The target is a DUF4178 domain-containing protein from Flavobacterium. Its binding site spans strands, helices and loops, and presents a mixture of acidic, aromatic and aliphatic side chains.

Target sequence: MEKPEFPLVDIYDSYHVDLIPEEENLKKAPATELLIKDNHSLLYDKDGNKWRYFLKSEFFEDTLVNRVVAHTLYNPDFEVEPVWEYAGEYHIEDLKEEVLRCIDYDEGIITQYEDADIIQKEISICFSFEDVVAVLNKYVFDVDEDLILAEQKRREENDY

The starting design is a 64-residue minibinder with three helices.

Starting sequence: MSLRELIYEEATEGLEEHRESGDMTRAEARYFLRLMRGMDMDSPEYREVYEELKEVWAEARARR

Predicted structure:
């Protein structure tokens, strides 16, 4: 077990959820990200494992020159490699708890298309990592607006 | 200039550009969330940037 099995659910600082579909998404990083010394991501993989990582770049140096380049509002991407650190196993209820907390903290990014309580209900009945990813894609990361509108119409019709 | 100050300037300039264009993809919104990881979540600067991100994102989605 050398690296995680993608996709990954990224819980950053206990309050922000992101989805990382494949390792290639972590192979470029802007200069400002490489200046961060402590990465607060806890990554949940499809095989029940948790991970941390840091980004290694052969050509980036934390020097005054690199900070001056970032200061000109030119935040160049660097080629990086993630270095993985295993952080233990998880059960699906642990992931669901993390995701539910992120939705509850909602700052408008997660609930743009549906109310938080509806999304949280769907997360609560998930049985697997794949179920959780599917709900997150549905409402946040890969939204099909026509599908959501059709489901909302069906709910309204069944209630009246 | 500190990292927090660099991040604040990058974020506010970028969000203003997206507000003016009226266009923001989900990948771009996630870029700003990742950029903000270098800020203190409890700071007023973080709150300001996060509220601006929500507004720009909502406006871009409303135009579709």
């Amino acid at each position: 077990m050398e690296k995680p099995e993608f996709p990954l659910v990224d819980i950053y600082d206990s309050y922000h959820v992101d989805l990382i579909p494949e390792e290639e998404n972590l192979k470029k990083a802007p200069a400002t990200e490489l200046l961060i010394k402590d990465n607060h991501s806890l990554l949940y993989d499809k095989d029940g494992n948790k991970w941390r990582y840091f980004l290694k770049s052969e050509f980036f140096e934390d020097t005054l020159v690199n900070r001056v380049v970032a200061h000109t509002l030119y935040n160049p991407d660097f080629e990086v490699e993630p270095v993985w650190e295993y952080a233990g196993e998880y059960h699906i209820e642990d992931l669901k708890e993390e995701v539910l907390r992120c939705i509850d903290y909602d700052e408008g990014i997660i609930t743009q298309y549906e109310d938080a309580d509806i999304i949280q209900k769907e997360i609560s009945i998930c049985f697997s990592f794949e179920d959780v990813v599917a709900v997150l894609n549905k409402y946040v990361f890969d939204v099909d607006e026509d599908l959501i509108l059709a489901e909302q119409k069906r709910r309204e019709e069944n209630d009246y | 200039m500190s990292l927090r100050e660099l991040i604040y300037e990058e974020a506010t300039e970028g969000l203003e550009e997206h507000r003016e264009s009226g266009d923001m993809t989900r990948a771009e919104a996630r870029y700003f969330l990742r950029l903000m990881r270098g800020m203190d979540m409890d700071s007023p600067e973080y709150r300001e940037v996060y509220e601006e991100l929500k507004e720009v994102w909502a406006e871009a989605r409303a135009r579709r």

All structures and binding effects described here are computed estimates, and none has been tested by experiment. Each variant is made from the incumbent, the best design so far, and is compared with it. Mutations always refer to the binder.

## Variant 1: L53K+R61Q

Both mutations lie in helix 3, where Leu53 rests against target Ile109, and Arg61 hydrogen-bonds to target Tyr113 and forms a salt bridge with target Glu145. For L53K+R61Q, predicted affinity is down. No reliable bound structure emerges. Placing a charge against a hydrophobic isoleucine is a plausible cost, but the two mutations cannot be separated.

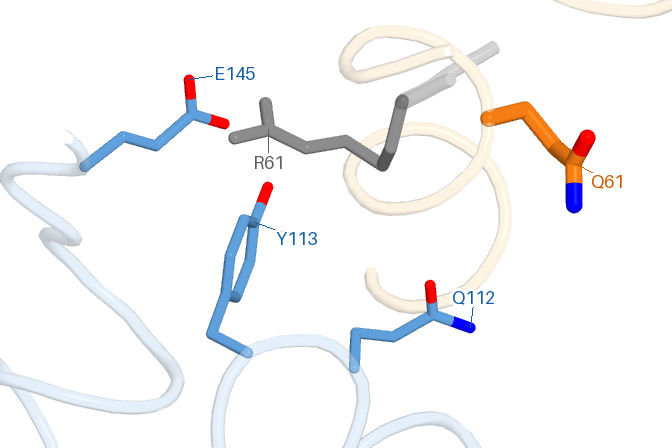
R61Q laid onto the incumbent's pose, with the old side chain in gray, the new one in orange, and target Gln112, Tyr113 and Glu145 in blue. Dashes in these pictures mark polar contacts in a single prediction; some don't hold up in repeat predictions, and the text doesn't count them.

## Variant 2: Y50R+W57Y

In helix 3, Tyr50 contacts target His16 and Ile109, while Trp57 contacts target Ile109 and Gln112. The Y50R+W57Y variant shows poorer predicted binding. Its placement on the target is uncertain. Exchanging one ring for a charged chain and shrinking the other may loosen the enclosure of Ile109.

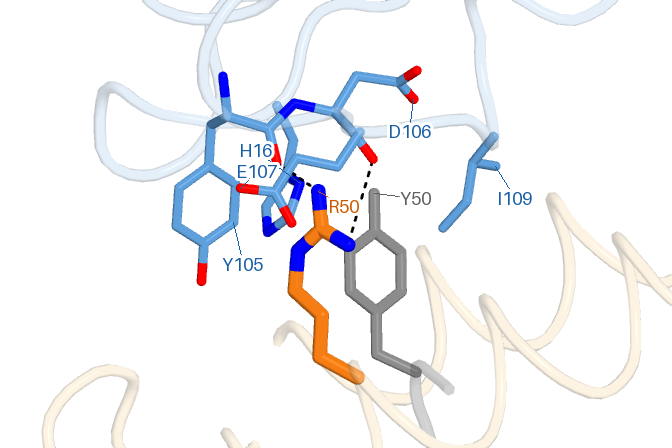
Y50R with target His16, Tyr105, Glu107 and Ile109.

## Variant 3: Y50N

Binder Tyr50, which lies against target His16 and Ile109, is now mutated alone. The Y50N form is predicted to grip the target less tightly. The model cannot place it with confidence. Asparagine is probably too short and polar to replace the ring's packing surface.

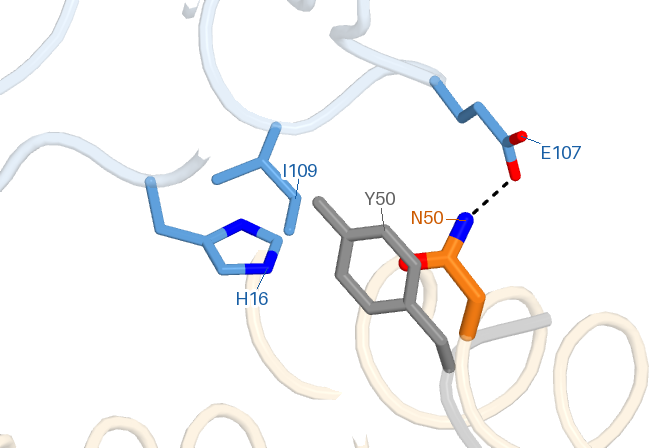
Y50N with target His16, Glu107 and Ile109.

## Variant 4: L3Q+R26Q

Leu3 in helix 1 nestles against target Thr32, Leu35 and Ile36, and Arg26 in helix 2 leans on target Val143. Computationally, the binder carrying L3Q+R26Q binds unfavorably compared with the incumbent. Its contacts cannot be assigned reliably. A polar amide may suit the largely hydrophobic patch around binder Leu3 poorly, although R26Q could also contribute.

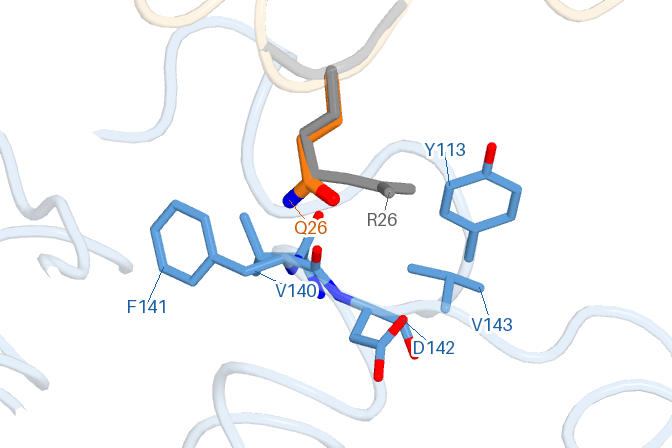
R26Q laid onto the incumbent's pose, with target Val140, Phe141 and Val143.

## Variant 5: L3Q+R37Y

The same mutation of Leu3, facing target Thr32, Leu35 and Ile36, is paired with one in helix 2. There Arg37 forms a salt bridge with target Asp10, hydrogen-bonds to target Ser41, and holds target Tyr12 through packing and a backbone hydrogen bond. Modeled binding deteriorates after L3Q+R37Y, and no dependable complex results. Tyrosine cannot supply the charge pairing, but either mutation could be responsible.

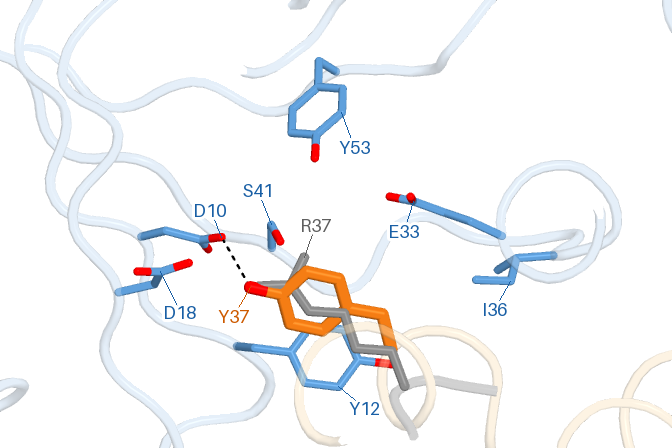
R37Y with target Asp10, Tyr12, Asp18 and Ser41.

## Variant 6: A29V

Ala29 in helix 2 has no persistent contact with the target. For A29V, predicted affinity is flat. Valine only grazes target Ile109, apparently too lightly to help, and binder Met1 loses its contact with target His71. The mutation is not carried forward.

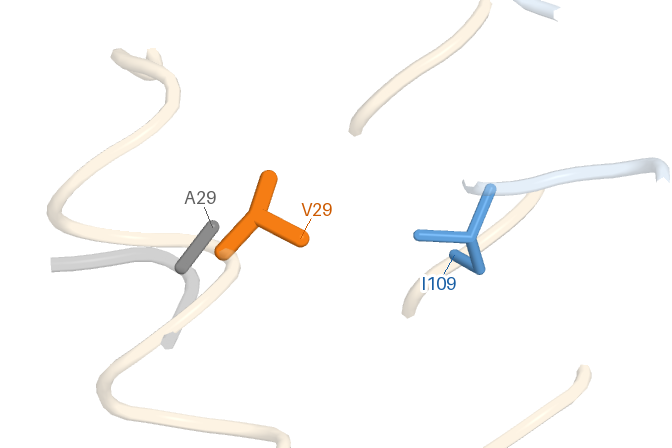
A29V with target Ile109.

## Variant 7: R47K

Arg47 in helix 3 has no consistent partner on the target. The R47K variant shows essentially unchanged predicted binding. Lysine keeps the charge and is likewise unengaged, which probably explains the tolerance. Elsewhere, binder Arg30 loses its hydrogen bond to the backbone of target Leu19. The starting design remains the incumbent.

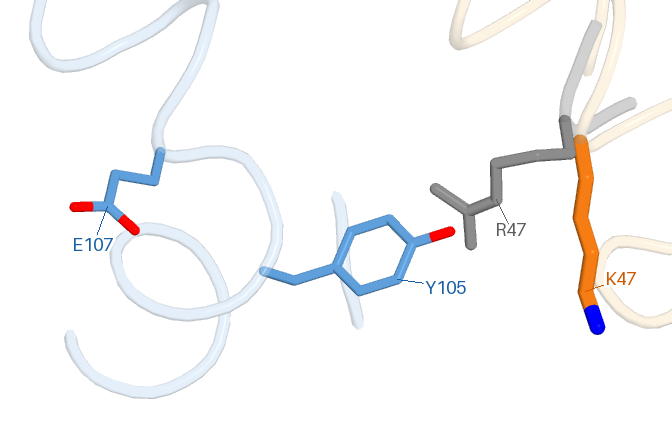
R47K with target Tyr105 and Glu107.

## Variant 8: K54N+R61N

In helix 3, Lys54 lies along target Gly108 and Ile109, and Arg61 reaches target Tyr113 and Glu145. The K54N+R61N form is expected to hold the target less tightly. Its binding mode is unresolved. Asparagine has a shorter reach and a lower helix propensity than either original residue, so both packing and helix stability may suffer.

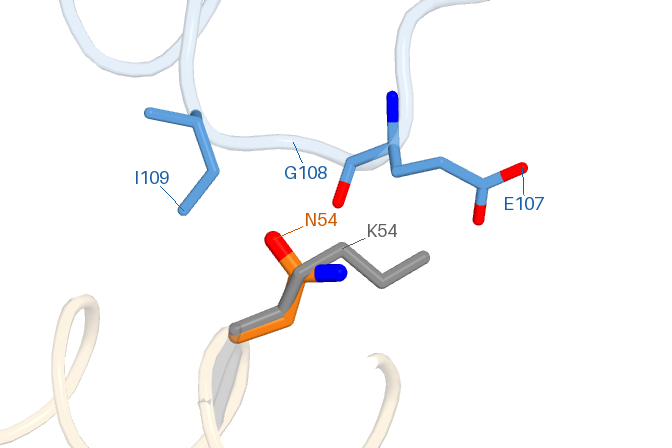
K54N laid onto the incumbent's pose, with target Glu107, Gly108 and Ile109.

## Variant 9: R61I

Binder Arg61, the partner of target Tyr113 and Glu145, is mutated on its own. In the computed comparison, the binder carrying R61I binds less favorably than the incumbent. It adopts no well-defined position on the target. A β-branched hydrophobic side chain may fit poorly in these fairly polar surroundings near the end of helix 3.

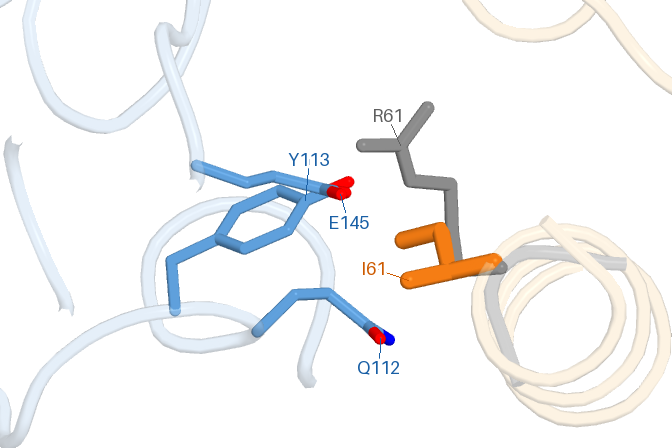
R61I laid onto the incumbent's pose, with target Gln112, Tyr113 and Glu145.

## Variant 10: Y46T

Tyr46 in helix 3 hydrogen-bonds to target His16, which sits on a strand. Predicted binding deteriorates after Y46T, and the bound geometry is uncertain. Threonine retains a hydroxyl group but probably lacks the reach and bulk to stand in for tyrosine.

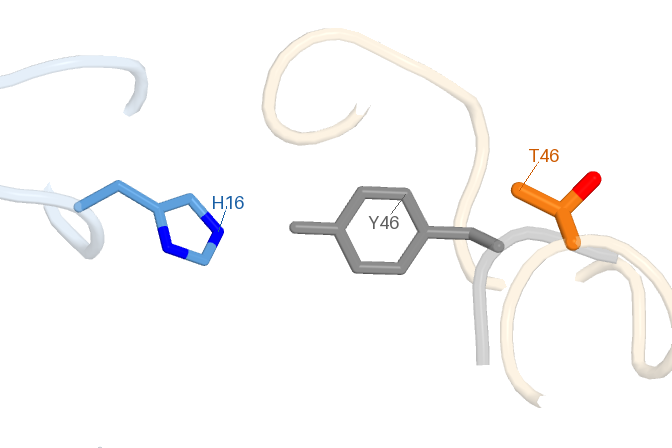
Y46T laid onto the incumbent's pose, with target His16.

## Variant 11: R37E+K54I

Binder Arg37 engages target Asp10, Tyr12 and Ser41, while binder Lys54 contacts target Gly108 and Ile109. For R37E+K54I, computed affinity is down. No trustworthy pose is obtained. Glutamate would be expected to repel Asp10, although its effect is not isolated from that of K54I.

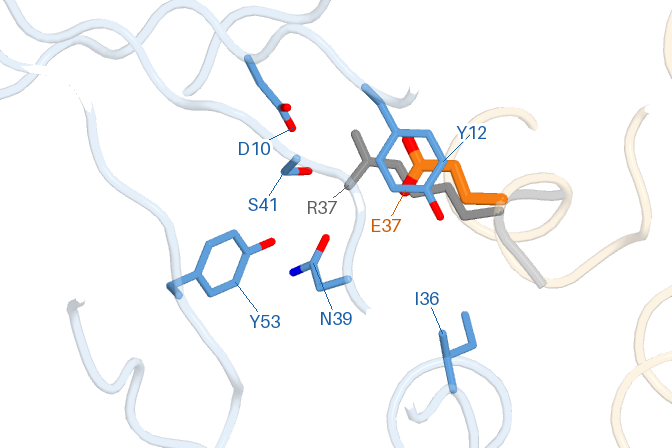
R37E laid onto the incumbent's pose, with target Asp10, Tyr12 and Ser41.

## Variant 12: R26L+A58G

Arg26 in helix 2 contacts target Val143, and Ala58 in helix 3 just brushes target Gln112. The R26L+A58G variant shows about the same predicted binding and is not retained. Leu26 settles against target Phe141, while Gly58 skims target Gln112 and Arg155. Binder Met1 loses its contact with target His71, and binder Arg61 its salt bridge with target Glu145. One nonpolar contact may simply replace another at position 26, and the salt bridge appears dispensable.

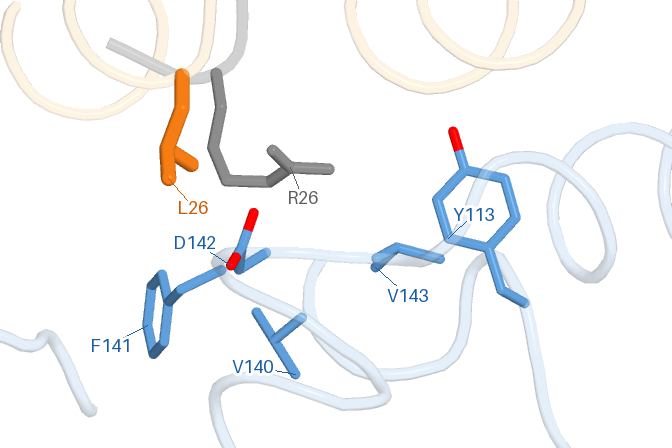
R26L with target Val140, Phe141 and Val143.

## Variant 13: R37W+K54R

The mutations again replace binder Arg37, at target Asp10, Tyr12 and Ser41, and binder Lys54, at target Gly108 and Ile109. The R37W+K54R form is predicted to grip less tightly, and its interface cannot be modeled reliably. Because K54R is conservative, loss of the Arg37 polar network is the likelier cause. That reading fits the variants containing R37Y and R37E, though each also carries a second mutation.

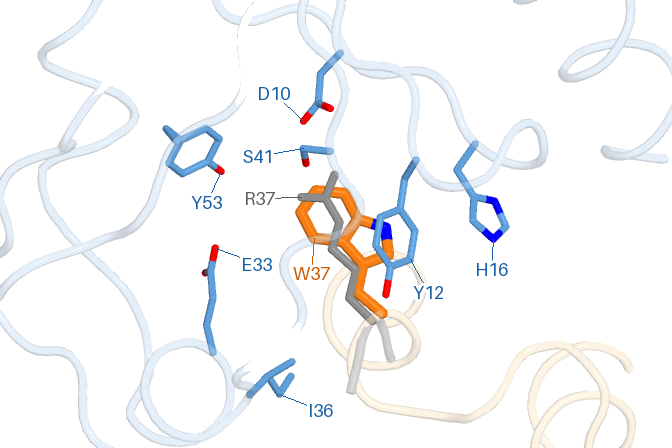
R37W with target Asp10, Tyr12, His16 and Ser41.

## Variant 14: Y46H

Binder Tyr46, hydrogen-bonded to target His16, is exchanged for a smaller aromatic residue. Computationally, the binder carrying Y46H compares unfavorably with the incumbent. No convincing bound arrangement is found. Together with Y46T, this suggests that hydrogen-bonding ability alone is insufficient and that the size or shape of tyrosine matters.

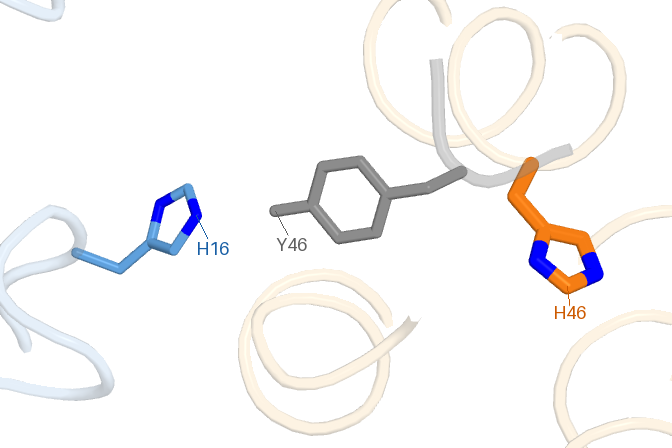
Y46H laid onto the incumbent's pose, with target His16.

## Variant 15: R61K

Binder Arg61, which engages target Tyr113 and Glu145, becomes lysine. Modeled binding remains comparable after R61K. Lys61 instead hydrogen-bonds to the backbone of target Thr111 and rests on target Gln112. Binder Trp57 gains a hydrogen bond to the backbone of target Gly108, while binder Tyr31 loses its bond to target Asn75. These exchanges appear to balance, and the incumbent stands.

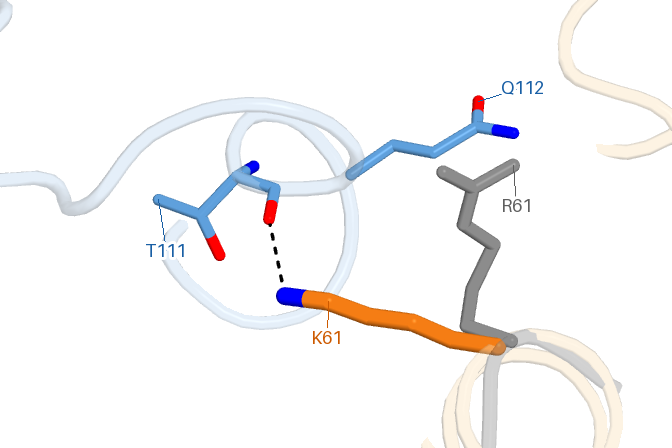
R61K with target Thr111 and Gln112, the incumbent laid onto the variant's pose.

## Variant 16: R4Q+E10I

Both mutations lie in helix 1, where Arg4 makes no lasting target contact and Glu10 only lightly touches target Leu73 and Asn75. For R4Q+E10I, predicted affinity is sharply up, and this variant becomes the incumbent.

Gln4 remains unengaged, whereas Ile10 packs against target Leu73 and Asn75. Binder Met1 and Leu6 both leave target His71. Met1 now contacts target Ala70 and forms a backbone hydrogen bond with target Asn66, and Leu6 meets target Val69. Farther away, binder Arg61 loses its hydrogen bond to target Tyr113. Replacing a carboxylate beside a leucine with a hydrophobic side chain probably seats helix 1 better, although a contribution from R4Q cannot be excluded.

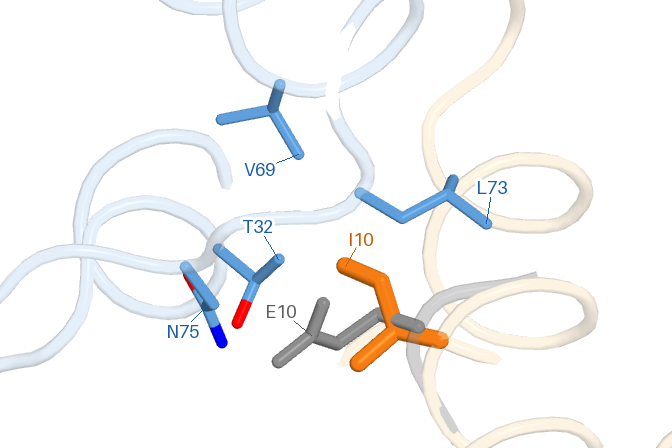
E10I with target Thr32, Val69, Leu73 and Asn75.

## Variant 17: R61A

In the new incumbent, binder Arg61 contacts target Gln112, Tyr113 and Arg155, with backbone-mediated hydrogen bonds to Gln112 and Arg155. It forms a salt bridge with target Glu151 but also lies near the like charge of Arg155. The R61A variant shows little change in predicted binding and is not kept.

Ala61 retains only glancing contacts. Target Glu107 loses both a salt bridge with binder Lys54 and an unfavorable approach by binder Glu51. Lost attractions and relieved repulsions may cancel. Alanine also suits a helix better than isoleucine does, though the different background limits comparison with R61I.

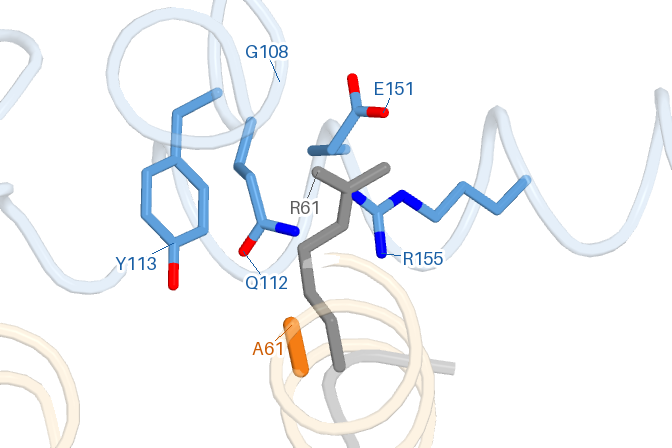
R61A with target Gln112, Tyr113, Glu151 and Arg155.

## Variant 18: M41K

Met41, in the loop between binder helices 2 and 3, contacts target Asp13, Tyr15 and Tyr105. The M41K form is predicted to grip the target more tightly and becomes the incumbent.

Lys41 keeps only the contact with Tyr15 and forms no salt bridge, so its own contacts do not explain the gain. Elsewhere, binder Arg34 gains a salt bridge with target Asp10. Target His16 acquires packing from binder Leu33 and a hydrogen bond from binder Arg37, while losing its bond to binder Tyr46. The benefit may come from closer engagement of helix 2, perhaps helped by added positive charge near an acidic surface.

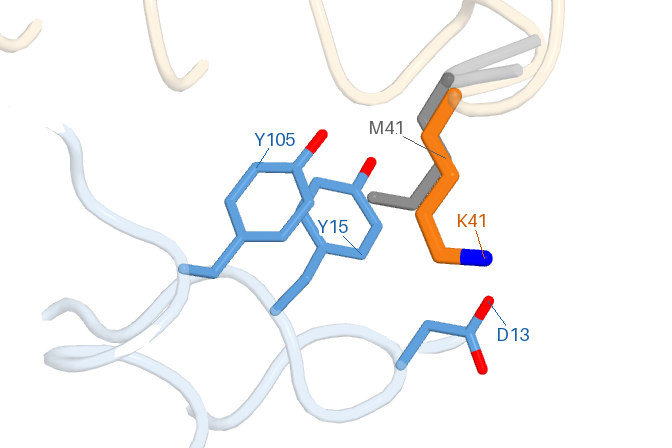
M41K with target Asp13, Tyr15 and Tyr105.

## Final design and target preferences

The best design carries R4Q+E10I+M41K. It is predicted to bind far better than the starting design, and its interface is modeled with confidence.

Final sequence: MSLQELIYEIATEGLEEHRESGDMTRAEARYFLRLMRGMDKDSPEYREVYEELKEVWAEARARR

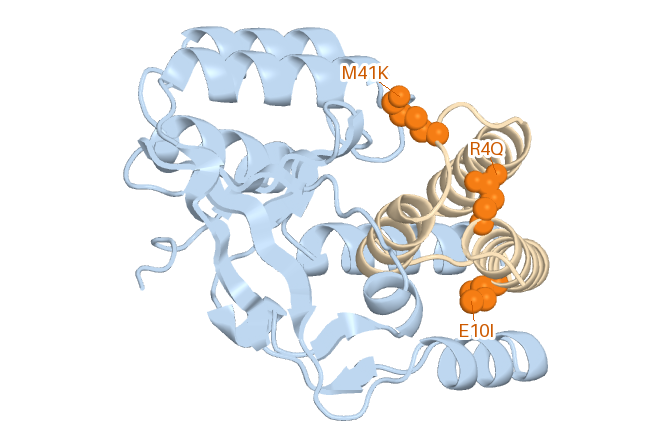
The final complex, with the target in pale blue, the binder in pale orange, and the side chains changed by R4Q+E10I+M41K as orange spheres.

The predictions favor a hydrophobic face on helix 1. Binder Leu3 and Ile7 meet the target helix around Thr32, Leu6 meets target Val69 and Ala70, and Ile10 meets target Leu73. Isoleucine in place of glutamate at position 10, introduced together with Gln4, accompanies the largest predicted gain.

Along helix 2 and the following loop, they favor positive side chains. Binder Arg30, Arg34 and Arg37 pair with the acidic patch formed by target Asp10, Asp18 and Glu33, and lysine is preferred to methionine at position 41. Support for Arg30 and Arg34 comes from modeled contacts alone.

On helix 3, they favor tyrosine at positions 46 and 50, with the rings and aliphatic chains of Tyr50, Leu53, Lys54 and Trp57 surrounding target Ile109. The value of Tyr46 may lie in its bulk, since its hydrogen bond is absent from the final model. Position 61 accepts lysine in the starting design and alanine after R4Q+E10I, so its particular contacts seem secondary.

The predictions argue against smaller polar residues at positions 46 and 50, and against isoleucine at 61. On the weaker evidence of paired mutations, they also disfavor replacing Arg37 or putting polar or charged side chains in place of Leu3 and Leu53.